# Fitting a nanobody to a CARDB domain-containing protein

How does a binder grip a surface made largely of small side chains? This site on a CARDB domain-containing protein offers threonines, valines and alanines across strands and loops, along with an arginine. A nanobody must cover the nonpolar patches without leaving polar groups buried and unpaired. Every structure and binding effect described here is computed, and none is measured.

Target sequence: MGFICKQSNPSATTLTTLYTVPAVTETVVSTFTVCNRSATPTSFRIAIRPAGAAISNEHYLYYDVAIAGNDTFAATIGATLSTTDVVSVYATLATLTFQLFGQENAT

Starting nanobody: QVQLVESGGGLVQAGGSLRLSCAASGSSVKDNDMGWYRQAPGKQRELVAAINKDGRIKYADSVKGRFTLSRDNAKNTVYLQMNSLKPEDTAVYYCNVIKEVEYWGQGTQVTVSS

The predicted pose of the binder on its target:
């Protein structure tokens, strides 16, 4: 139970797990941020995969969203996740930092 | 590397019982959240039961009262006791460390005949 912050710097074009909801837990994700640490514009994806299901198009919350060089994207969305759901991230270039902020509640 | 070996599946008549085992290596079942999942043909894999590090267990509604998850920390093994089996329980059953849902074994087939 408690507040969480999860962080990832994925390799280019590699779908990468940012966070998996623990057993007997529900999670509210309050905010995602994506920071472009390079002057080169690029793009990102964020997906929510129910129970870790293989990636599919309906899982994407953000798909190839543009992000300018040296800029940060932020979204406060209130996503509600259940045990074993997976938040996955993808960066076109290996220059992005993803952060996830939220709260885990025991169930 | 985490390795998980599922066993104990088979063919059983409706109303029967099976006990599935999941032997883990490369990760400790006592220190991790563990899950049992199943996948029927043409369907997405679904969570059946999960146990957290503190020993709290949650079951899918469809199996509550019929299935029991347990673990043996000394053997680094988790079990799924399946009672009162129904044909709709027919699936390949998988176990996993919940944070490692990108790695799956071959699973164990459970077939419940009417």
């Amino acid at each position: 139970m408690g507040f969480i912050c999860k962080q990832s710097n994925p390799s280019a074009t590699t779908l990468t797990t940012l966070y998996t909801v623990p057993a007997v837990t529900e999670t509210v994700v309050s905010t995602f941020t994506v920071c472009n640490r390079s002057a080169t514009p690029t793009s990102f994806r964020i997906a929510i995969r129910p129970a870790g299901a293989a990636i599919s198009n309906e899982h994407y919350l953000y798909y190839d969203v543009a992000i300018a060089g040296n800029d940060t994207f932020a979204a406060t969305i209130g996503a509600t996740l259940s045990t074993t759901d997976v938040v996955s991230v993808y960066a076109t270039l290996a220059t992005l930092t993803f952060q996830l902020f939220g709260q885990e509640n025991a169930t | 590397q985490v390795q998980l070996v599922e066993s104990g599946g088979g063919l059983v008549q409706a109303g029967g019982s099976l006990r599935l085992s999941c032997a883990a290596s490369g990760s400790s079942v006592k220190d991790n959240d563990m899950g049992w999942y199943r996948q029927a043909p043409g369907k997405q894999r679904e969570l059946v039961a999960a146990i957290n590090k503190d020993g709290r267990i949650k079951y899918a509604d469809s199996v509550k009262g019929r299935f029991t998850l347990s673990r043996d920390n000394a053997k680094n093994t988790v079990y799924l006791q399946m009672n009162s089996l129904k044909p709709e329980d027919t699936a390949v059953y998988y176990c996993n460390v919940i944070k490692e849902v990108e790695y799956w074994g071959q699973g164990t087939q459970v077939t419940v005949s009417s």

Numbering runs sequentially along each chain, without an antibody scheme. Target residues are labelled as such, and all others belong to the nanobody, whose binding loops are CDR1, CDR2 and CDR3. Each mutant is built on and compared with the best design so far, and its substitutions are kept only if it does better.

## CDR3 and the target's strands

What do E100G, V101D and E102A do in CDR3? E100 has no steady contact, V101 grazes target G52 and V86, and E102 hydrogen-bonds to target T17 and forms a salt bridge with target R49.

Result: The mutant is predicted to boost binding greatly and becomes the best design so far. The pose shifts. D101 takes over the bonds to target T17 and R49 and packs on target V86, the G100 backbone hydrogen-bonds to target T20, and A102 rests on target T84. Elsewhere, K58 gains target T107 and I98 gains target T20, while Y37 and L47 lose target T84 and N52 loosens from target A23. Moving the acid and trimming its neighbors may seat the loop better, though no single substitution can be credited.

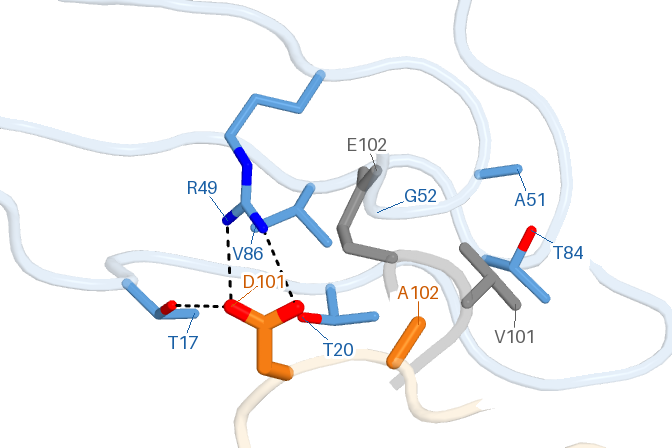
E102A and V101D near target T17, R49, T84 and V86, with the old binder laid onto the new pose; close-ups show old side chains gray, new ones orange and target residues blue. Each close-up shows one of several predicted models, with close polar atoms joined by dashes; a bond that most other predictions lack is treated as absent in the text.

## CDR2 and CDR3 around the target's alanine-bearing loop

How does the interface respond to A50K, N52Y and I98Y? In CDR2, A50 and N52 brush target A23 and V24. In CDR3, I98 packs against target T20, P22 and T84.

Result: Binding is predicted to diminish sharply. No reliable pose emerges, so here and in similar cases new contacts are unknown. All three side chains grow, which may crowd the site.

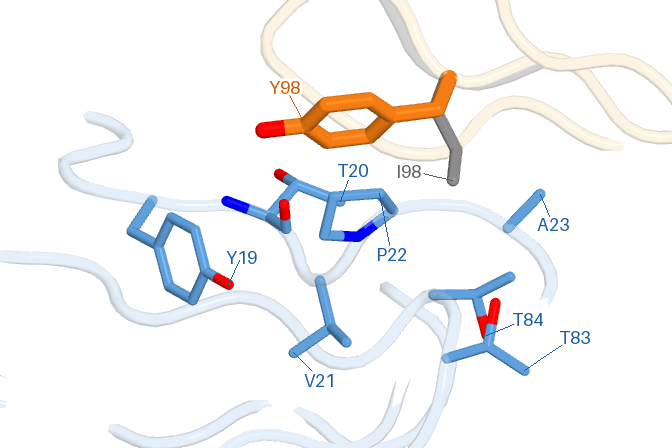
I98Y near target T20, P22 and T84, with the mutant laid onto the earlier pose.

What follows from I98W and A102Y? Both original side chains lie against target T84, and I98 also meets target T20 and P22.

Result: The pair is predicted to be strongly deleterious, with no trustworthy placement. Aromatic rings may be too bulky for spaces that suit isoleucine and alanine.

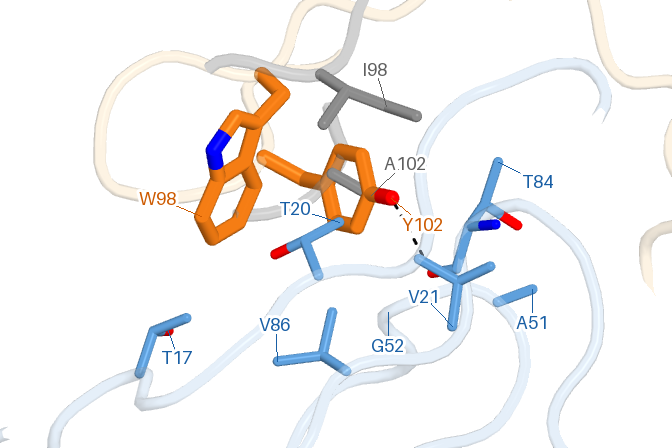
A102Y and I98W near target T20, T84 and V86.

What about A50F with N96L? A50 sits lightly by target A23 and V24, and N96 of CDR3 skims target T84.

Result: By the model, this mutant is far less likely to bind, and its pose is uncertain. A light contact need not mean there is room for a hydrophobic replacement.

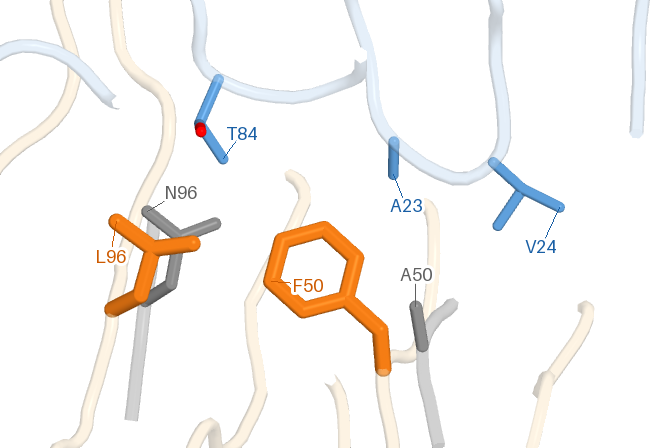
A50F and N96L near target A23, V24 and T84.

How do N52F and D101L fare? N52 is at the edge of target A23 and V24, while D101 pairs with target T17 and R49 and touches target V86.

Result: The substitutions are predicted to diminish binding greatly and give no dependable complex. Leucine can make neither the hydrogen bond nor the salt bridge, a plausible cause, although F52 may contribute.

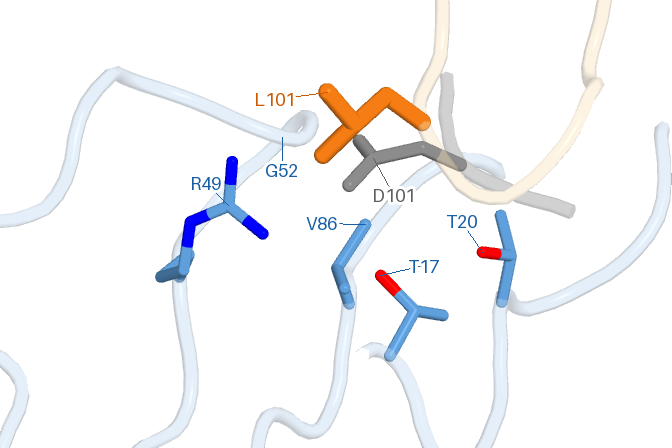
D101L near target T17, R49 and V86.

What happens with K53S, D101Y and A102E? K53 in CDR2 has no lasting contact, D101 holds target T17 and R49, and A102 lies on target T84.

Result: The prediction is strongly deleterious, with no settled pose. Returning an acid to position 102 does not appear to compensate for removing it from 101 in this mutant.

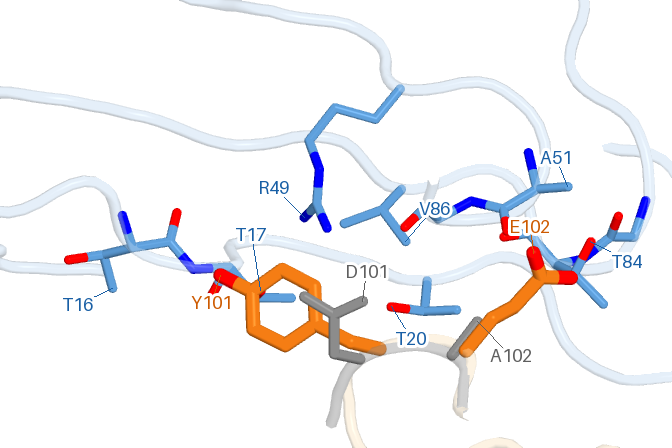
A102E and D101Y near target T17, R49 and T84, with the mutant laid onto the earlier pose.

And N52R together with K53S? N52 only grazes target A23 and V24, and K53 has no steady partner.

Result: The pair is predicted to be beneficial and is carried forward. R52 hydrogen-bonds to the backbone of target A23 and to target T25, while S53 makes no steady contact. Arginine's reach and hydrogen-bond donors probably explain the gain, though its effect is not isolated.

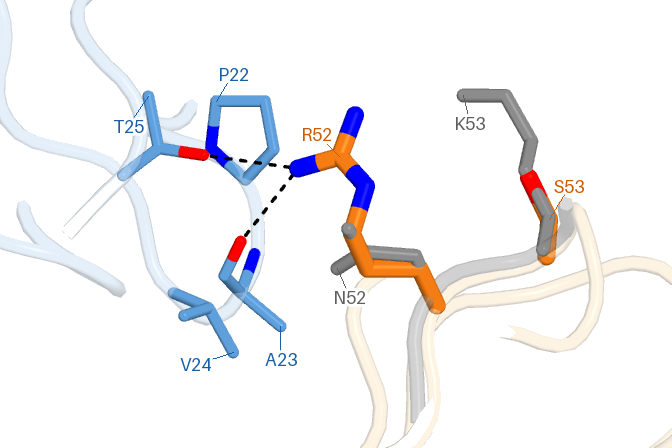
N52R and K53S near target A23, V24 and T25.

What is the effect of A50I, R52T and I98T? A50 borders target A23 and V24, R52 bonds to target A23 and T25, and I98 covers target T20, P22 and T84.

Result: Predicted binding falls steeply, and the nanobody cannot be placed with confidence. Threonine probably lacks the reach of R52 and the nonpolar surface of I98.

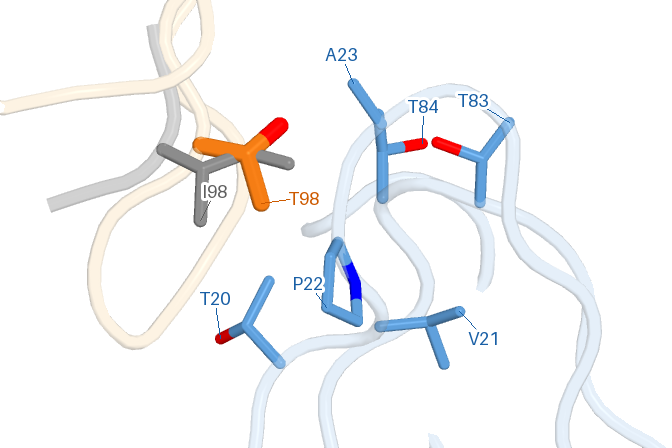
I98T near target T20, P22 and T84, with the mutant laid onto the earlier pose.

## The three loops across the site

Where do D33E, R52I and I98H lead? D33 in CDR1 packs on target A23 and hydrogen-bonds to its backbone. R52 also bonds there, and I98 lies against neighboring target P22.

Result: The mutant is far less likely to bind, by the model, and has no clear pose. Isoleucine cannot supply arginine's hydrogen bonds, and the other substitutions may disturb the fit around the same target loop.

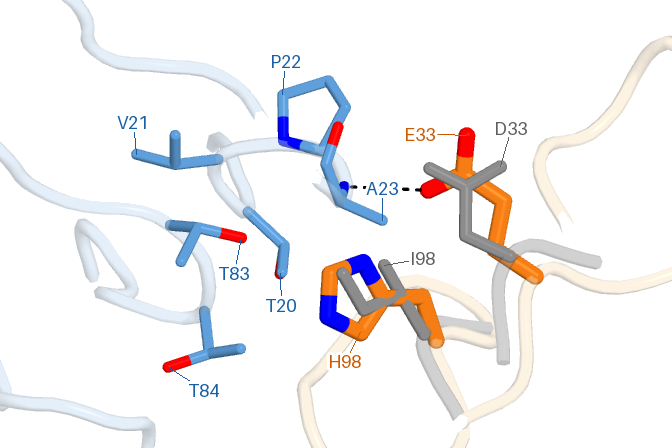
I98H and D33E near target T20, P22 and A23.

How do K58W, I98F and G100H behave? K58 in CDR2 packs on target V24 and bonds to the backbone of target T107. I98 and the G100 backbone both meet target T20.

Result: They are predicted to be highly deleterious, leaving the pose unresolved. Rings at all three positions may obstruct a close approach.

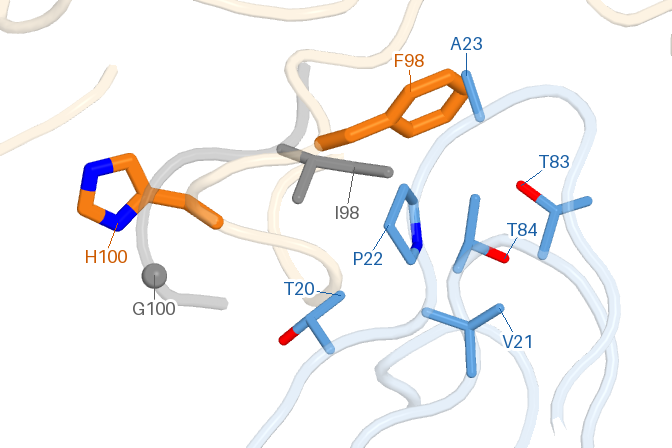
I98F and G100H near target T20, P22 and T84, with the mutant laid onto the earlier pose.

What comes of K58G, I98L and D101Y? K58 reaches target V24 and T107, I98 packs on target T20, P22 and T84, and D101 engages target T17 and R49.

Result: The combination is predicted to diminish binding severely, without a credible pose. Removing the lysine side chain and the acid probably costs polar contacts on both sides of the site.

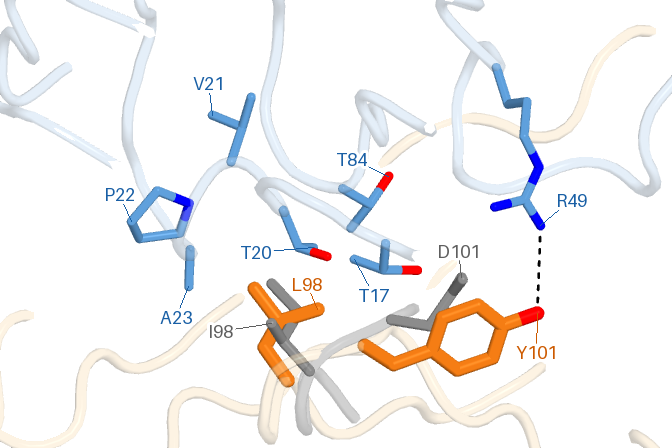
I98L and D101Y near target T17, P22, R49 and T84.

What if I98L is paired with D33T? D33 holds target A23, next to the patch that I98 covers.

Result: A large loss of binding is predicted, and no convincing complex forms. Threonine may fail to reproduce aspartate's backbone hydrogen bond, but this mutant alone cannot separate the substitutions.

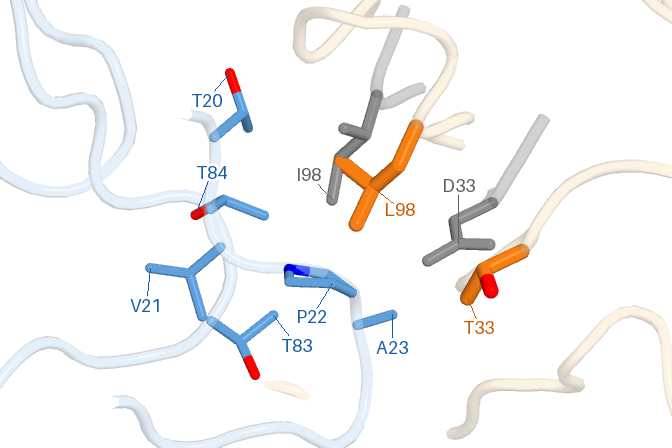
I98L and D33T near target P22, A23 and T84.

How do I98N and G100A compare? I98 packs on target T20, P22 and T84, and G100 bonds to target T20 through its backbone.

Result: By the model, binding becomes much less likely, with no firm placement. Asparagine may suit the nonpolar contact poorly, and even a methyl at 100 could restrict the loop.

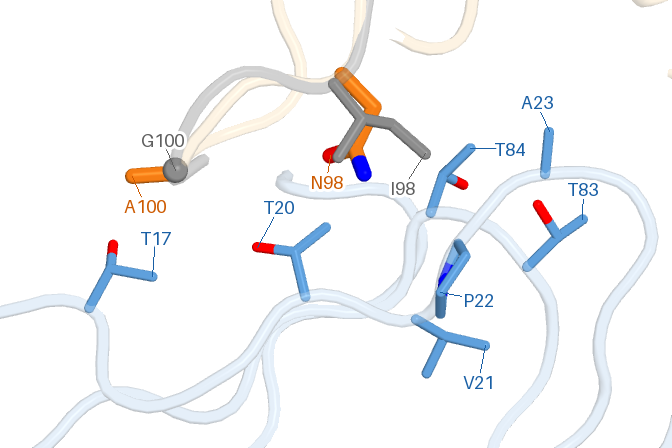
I98N and G100A near target T20, P22 and T84, with the mutant laid onto the earlier pose.

What do D33Y and D101L bring? D33 bonds to target A23, and D101 to target T17 and R49.

Result: The pair is predicted to be very deleterious and yields no reliable pose. Both carboxylates disappear, probably along with their polar contacts.

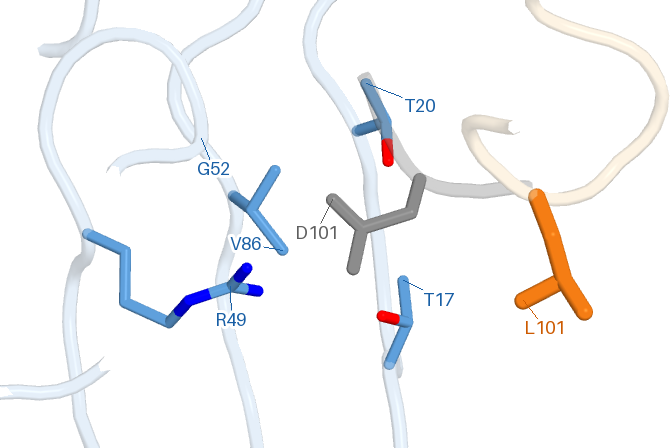
D101L near target T17, R49 and V86.

What about I98L with D101E? I98 rests on target T20, P22 and T84, while D101 pairs with target T17 and R49 and packs on target V86.

Result: The mutant is predicted to be neutral and is not kept. L98 packs on target P22, A23 and T84. E101 retains both polar contacts but loses target V86. Preserving each side chain's chemistry seems sufficient here, which suggests that the earlier I98L mutants suffer mainly from their other substitutions.

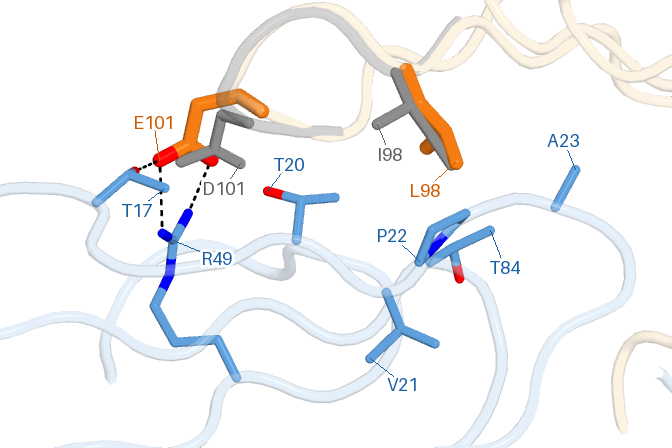
I98L and D101E near target T17, P22, A23, R49 and T84.

How does the design take D33T and R52G? Both original residues hydrogen-bond to the backbone of target A23, and R52 also reaches target T25.

Result: Binding is predicted to diminish greatly, and the pose is indeterminate. The mutant probably loses its hold on this target loop.

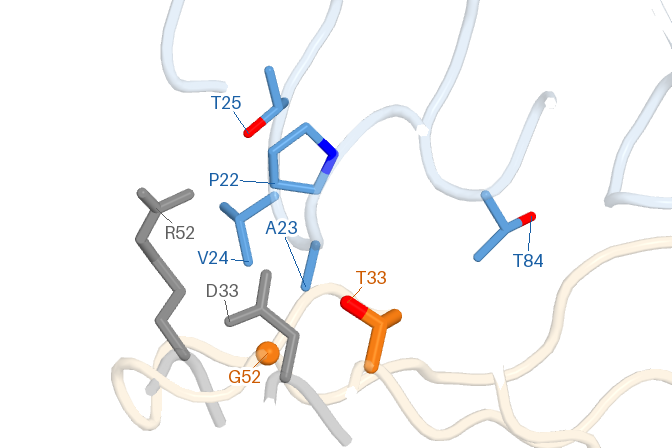
R52G and D33T near target A23, V24 and T25.

What results from S53D, G100Y and A102D? S53 has no steady contact, G100 bonds to target T20, and A102 packs on target T84.

Result: The model makes binding far less likely and finds no assured pose. Tyrosine may crowd CDR3, while aspartate puts a charge where a methyl group packs.

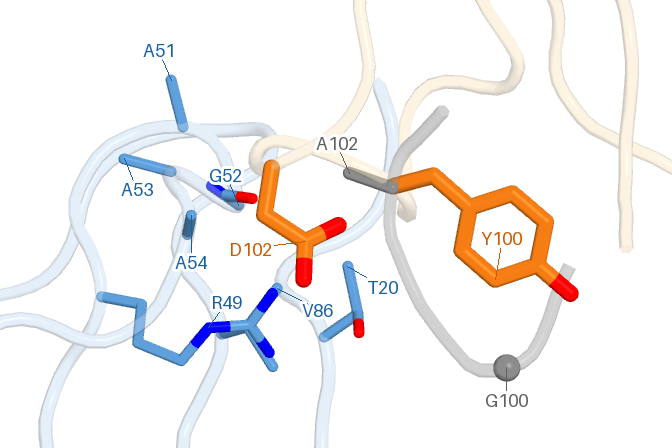
A102D and G100Y near target T20, R49 and V86, with the mutant laid onto the earlier pose.

## The margins of CDR1 and CDR2

What do M34A in CDR1 and D54E and R56M in CDR2 change? None of the original residues steadily touches the target in the best design so far.

Result: The trio is predicted to boost binding and is kept. The new residues make no steady target contact either, so contacts do not explain the gain.

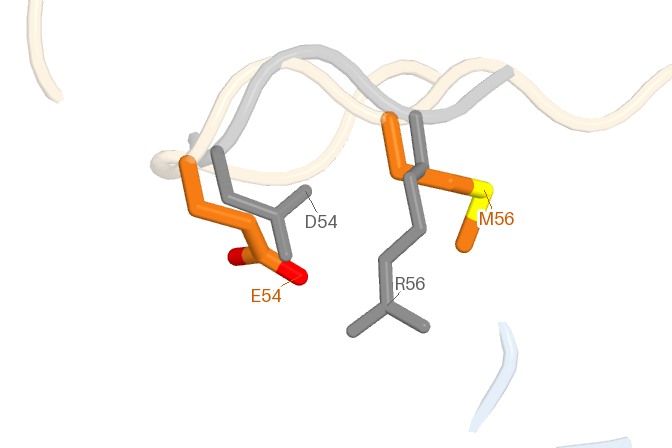
R56M and D54E, with no target residue close enough to be drawn.

## What this target wants from a binder

The best design overall carries M34A, N52R, K53S, D54E, R56M, E100G, V101D and E102A. It has a confidently modelled interface and is predicted to be far more likely to bind than the starting nanobody.

Final sequence: QVQLVESGGGLVQAGGSLRLSCAASGSSVKDNDAGWYRQAPGKQRELVAAIRSEGMIKYADSVKGRFTLSRDNAKNTVYLQMNSLKPEDTAVYYCNVIKGDAYWGQGTQVTVSS

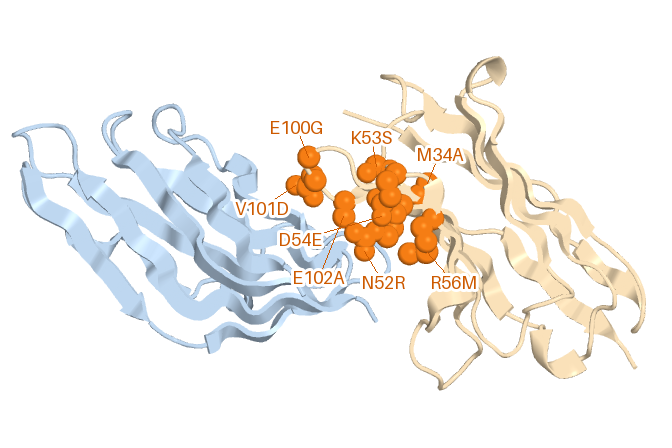
The final complex, with the target pale blue, the binder pale orange and side chains that differ from the start as orange spheres.

In CDR3, the predictions favor an acid at 101, aspartate or apparently glutamate, facing target T17 and R49. They favor a branched aliphatic side chain at 98 against target P22 and T84, glycine at 100 beside target T20, and alanine at 102 on target T84.

Around the target loop, they favor D33 bonding to the backbone of target A23, and R52 packing on that alanine while bonding to target T25. K58 spans target V24 and T107, and framework W104 packs on target T84 and bonds to the backbone of target A51.

The predictions argue against removing these polar contacts, enlarging A50 or G100, putting aromatic or polar residues at 98, and placing bulk or charge at 102. Because every mutant combines substitutions, these preferences for individual positions remain inferences.